The site on the Peptidase S74 domain of the probable tail spike protein from Klebsiella phage 0507-KN2-1 poses a problem of mixed chemistry. Valine-rich strands and loops offer both greasy side chains and polar backbone groups, a helix adds another nonpolar patch, and glutamates and lysines lie among them. The starting design is a helical minibinder of 76 residues.

Target sequence: SDVHYKMDIVELNDAEIECAKACAKLYRRYKLKTAVAIKGEDGARYHVGTIAQLVMQAFTDAGLDWTKYGIITYESWEASDAVVETVGAVYDEEGNELVPETIMVVTPAKEAGEIYMVRYDEFNSFVMAGQEARLQALEEK

Starting binder: NRPPTKAERALQARIAFLEQLLARAQQNLSNYIAAAASDGDEPEYASVDDYEAHKKSVADIDAQVQESKRGLRRAQ

All structures and outcomes here are computed, reflecting predicted interface quality with no experiment behind them. Each mutant is made from the best design so far and compared with it, and every change is in the binder.

The first mutant combines A7R in helix 1 with R74D in helix 3. Ala7 grazes the target loop around Val90, and Arg74 hydrogen-bonds to the backbone of target Leu98. The pair comes out about level in the prediction and is not kept. Arg7 forms a salt bridge with target Glu93, while Asp74 has no lasting contact, so gain and loss may cancel.

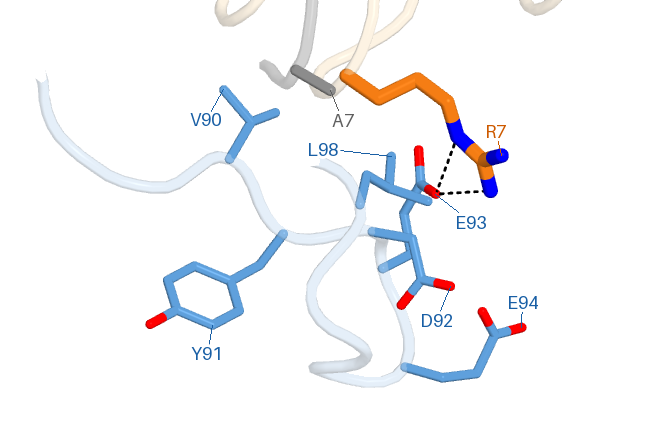
A7R beside target Val90, Glu93 and Leu98, with the old side chain gray, the new one orange and target residues blue. Throughout, dashed lines are the polar contacts of just the one model drawn; only those that persist from model to model count as bonds in the text.

Y45R replaces a helix 2 tyrosine that rests against target Ile115. This mutant comes out ahead in the prediction and becomes the best design so far. The binder's new Arg45 pairs with target Glu75 and lies against Met117. Arginine probably suits the spot because it complements the acid while its long stem still offers nonpolar contact.

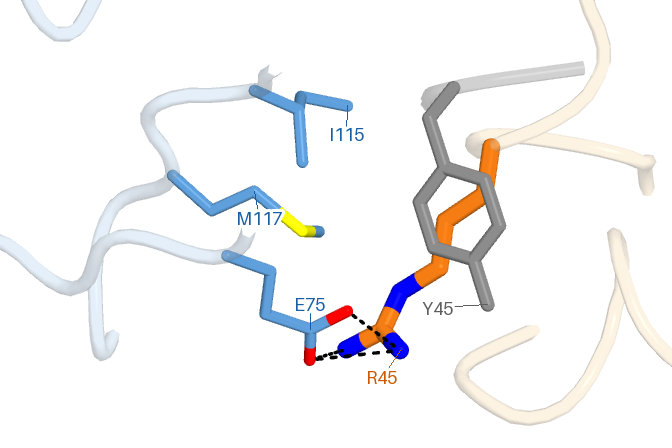
Y45R with target Glu75, Ile115 and Met117.

In helix 3, S57F replaces a serine that hydrogen-bonds to the backbone of target Val105 and Val106. The prediction puts it far behind. Phe57 touches both valines and target Pro108, but its ring cannot make those bonds, and binder Leu18 loses its packing on target Val87 and Met104. The added bulk likely disturbs a close fit.

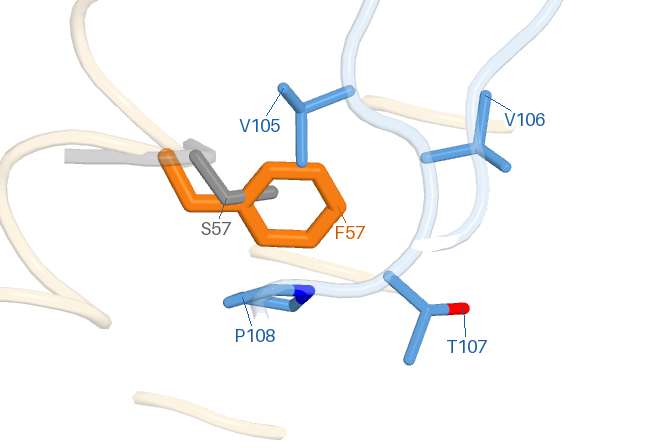
S57F with target Val105 through Pro108.

A37L and D41P come together. Ala37 in helix 1 has no consistent partner, while Asp41 in helix 2 forms a salt bridge with the target's Arg45. The mutant comes out slightly ahead, and both changes are carried forward. Leu37 covers Ala35, Ile38 and Lys39 on the target helix. Pro41 meets target His47 and Tyr120, and its backbone bonds to target Tyr30. Extra nonpolar burial may explain the small gain, though this mutant cannot separate the two changes.

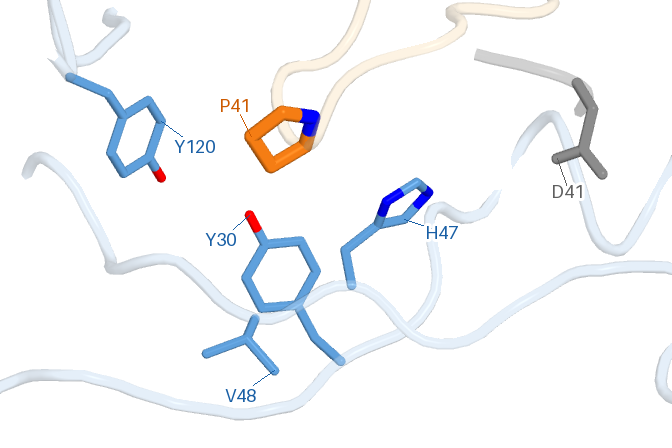
D41P with target Tyr30, His47 and Tyr120, the old binder laid onto the new pose.

F17H alters a helix 1 ring lying over target Glu85 and Val87. The predicted result is roughly a tie, and Phe17 stays. His17 only brushes that strand, which suggests that the phenylalanine's packing contributes little.

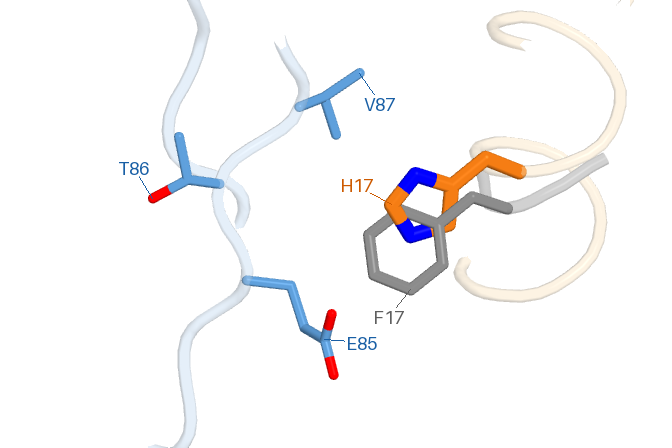
F17H with target Glu85, Thr86 and Val87.

E42I replaces a helix 2 glutamate that touches target Met117 and Tyr120 and hydrogen-bonds to Tyr120 and the Val118 backbone. It comes out neither ahead nor behind, so Glu42 remains. Ile42 keeps the packing without the hydrogen bonds, which may therefore bring little net benefit.

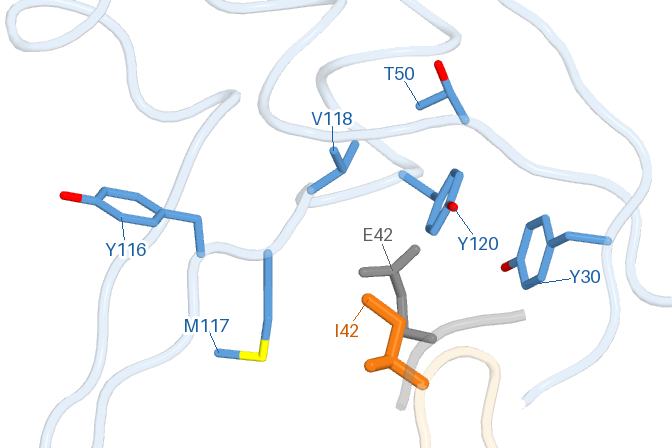
E42I with target Met117, Val118 and Tyr120.

The next mutant carries L11Y, P43G and A75V, one in each helix. Leu11 sits on target Val90 and Val99, Pro43 rests on target Leu32 and Ile115, and Ala75 hardly reaches target Leu98. Together they come out ahead in the prediction, and all three enter the best design so far. Tyr11 covers the same valines, Gly43 gives up most of the proline's contact, and Val75 remains peripheral. Elsewhere, binder Arg45 picks up target Ile115. These contacts do not clearly explain the gain, and no single change can take the credit.

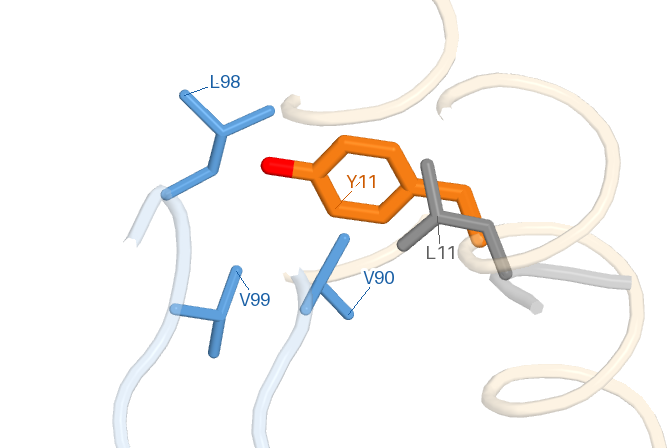
L11Y with target Val90, Leu98 and Val99.

A25E changes a helix 1 alanine that just grazes target Val106. This mutant falls far behind in the prediction. Glu25 presses against that valine, while binder Leu18 and Leu21 both lose target Met104. A longer, charged side chain is probably hard to accommodate beside this nonpolar strand.

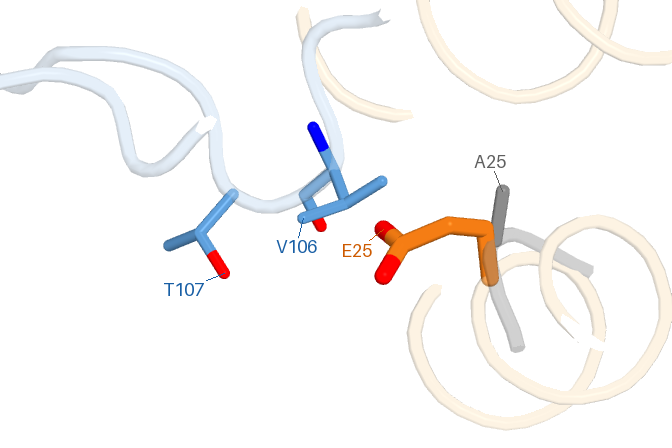
A25E with target Val106 and Thr107.

K6H, L37W and R45K are tried together. Lys6 in helix 1 contacts target Glu93, Leu37 covers the target helix, and binder Arg45 pairs with target Glu75. The combination comes out behind. His6 touches target Asp92 and Glu93 but lacks the earlier backbone hydrogen bond, Trp37 loses target Ala35, and Lys45 keeps the salt bridge while adding target Trp77. Any of the three could be responsible.

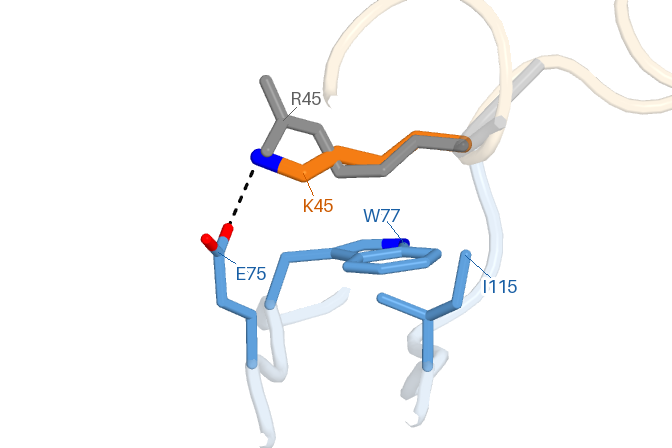
R45K with target Glu75, Trp77 and Ile115.

Another mutant joins F17W to Y51I and D60Y in helix 3. Phe17 lies on target Val87, Tyr51 covers target Ala37 and Ile38, and Asp60 skims target Met104. In the prediction it lands behind. Trp17 adds a hydrogen bond to the backbone of target Thr86, Ile51 trades target Ala37 for Thr34, and Tyr60 finds no stable partner. Losing the Tyr51 ring is one possible cause, but it is not tested alone.

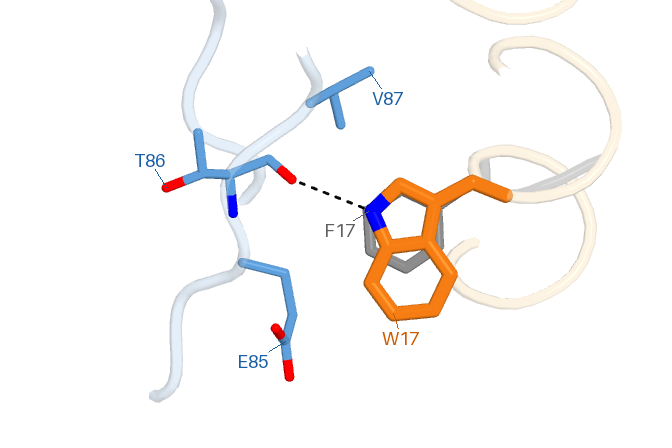
F17W with target Glu85, Thr86 and Val87.

A7S, R24K and L37V all fall in helix 1. Ala7 lightly touches the target's Val90 loop, Arg24 pairs with target Glu85 and leans on Val106, and Leu37 spans target Ala35, Ile38 and Lys39. The set comes out behind the best design so far. Ser7 gains hydrogen bonds to target Glu93, but Lys24 loses the salt bridge and Val37 no longer reaches Ala35. The shorter side chains may give up more than the serine adds.

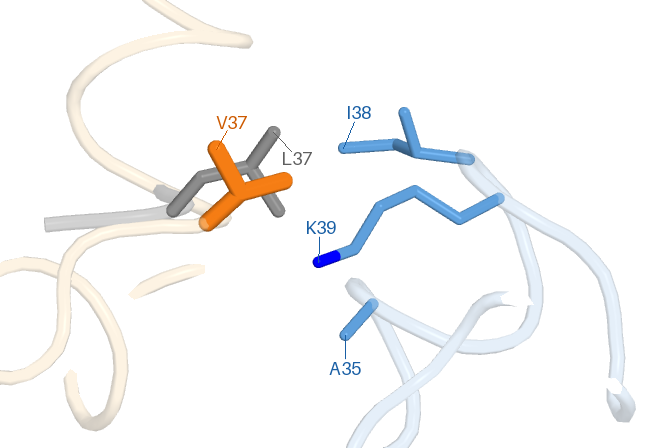
L37V with target Ala35, Ile38 and Lys39.

S47F sits in the loop before helix 3, where the serine makes only glancing contact with target Thr34. The prediction places it behind. Phe47 reaches target Trp77 and Lys110, while binder Asp50 loses its salt bridge to that lysine and binder Ala46 its packing on Thr34. The ring seems to displace contacts worth more than its own.

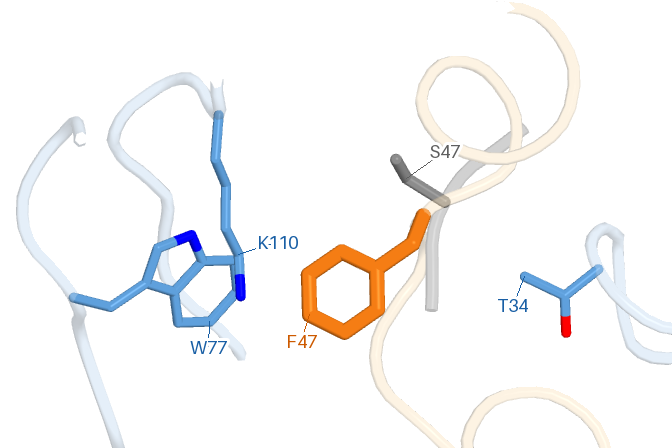
S47F with target Thr34, Trp77 and Lys110.

P41D restores the starting aspartate where the proline now touches target Met117. The two designs come out about even, and Pro41 is retained. Asp41 touches the same methionine, so proline appears dispensable here. This hints that Leu37 supplies the slight gain of their earlier pairing, although the surrounding sequence now differs.

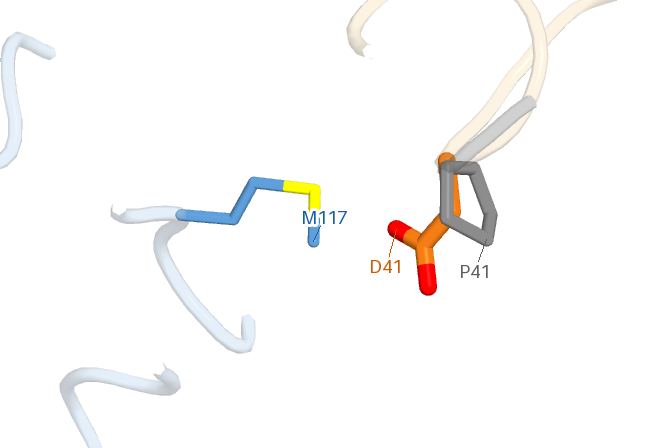
P41D with target Met117.

A53I and S57N lie a turn apart in helix 3. Ala53 rests on target Pro108, and Ser57 bonds to the backbone of target Val105 and Val106. This pair comes out behind in the prediction. Ile53 keeps the proline contact, but Asn57 merely touches Val105, without the hydrogen bonds. Their loss is a plausible cause, as with S57F, though the larger Ile53 may contribute.

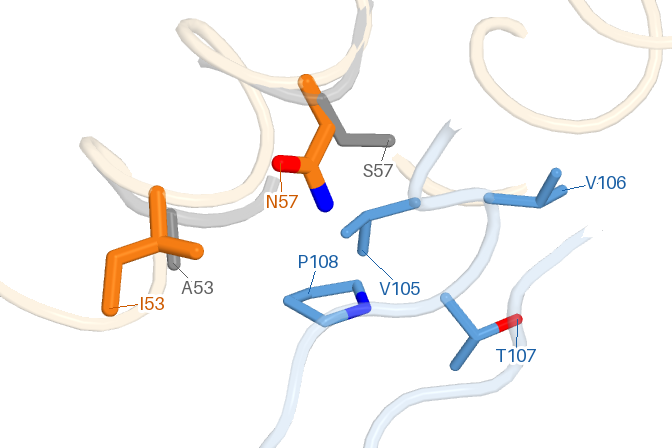
S57N and A53I with target Val105 through Pro108.

I33K replaces a helix 1 isoleucine that leans on target Ile38. The prediction is essentially unchanged, and Ile33 stays. Binder Lys33 holds the same contact, probably through the nonpolar part of its side chain.

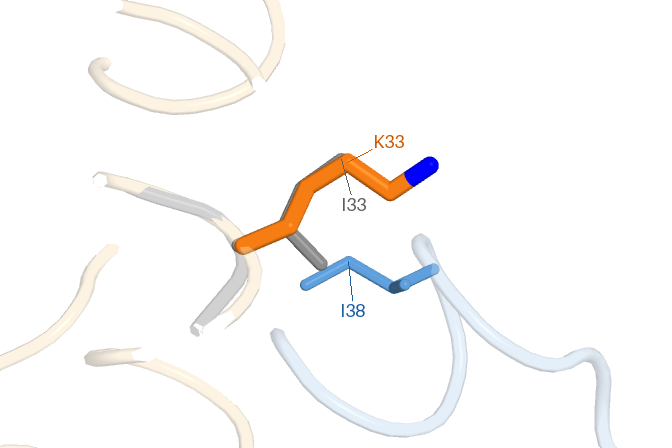
I33K with target Ile38.

The overall best design carries L11Y, A37L, D41P, P43G, Y45R and A75V. It comes out far ahead of the start in the prediction, and its interface is modelled with confidence.

Final binder: NRPPTKAERAYQARIAFLEQLLARAQQNLSNYIAAALSDGPEGERASVDDYEAHKKSVADIDAQVQESKRGLRRVQ

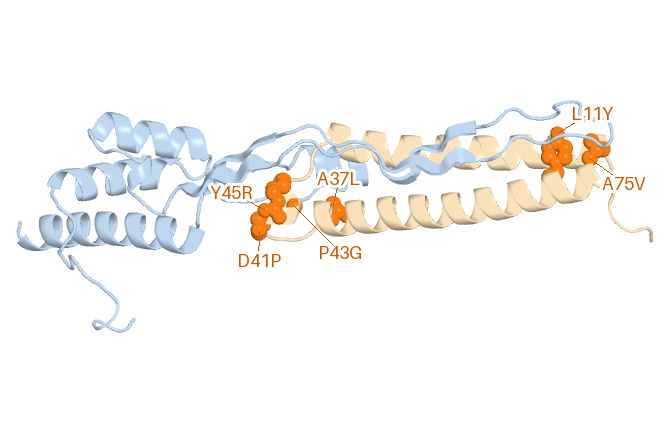
The whole final complex, with the target pale blue, the binder pale orange and the side chains that differ from the start as orange spheres.

Against this target, the predictions favor nonpolar cover for the valine-rich stretches. Binder Ala10 and Tyr11 lie over target Val90, while binder Leu18, Leu21 and Ile61 gather around target Met104. Binder Leu37, Val48 and Tyr51 cover the target helix. Polar groups complete the modelled interface: binder Arg14, Asn28 and Ser57 bond to the target backbone, and binder Arg24, Arg45 and Asp50 pair with target Glu85, Glu75 and Lys110, respectively.

The clearest predicted preferences in the binder are arginine over tyrosine at 45, a small hydrogen-bonding serine at 57 and a compact alanine at 25. Support for Arg24, Leu37 and Tyr51 comes only from combined changes, as does that for Tyr11, Gly43 and Val75. Positions 17, 33, 41 and 42 each tolerate a quite different side chain. The predictions disfavor glutamate at 25 and a bulky ring at 47 or 57, where new packing comes at the expense of existing contacts.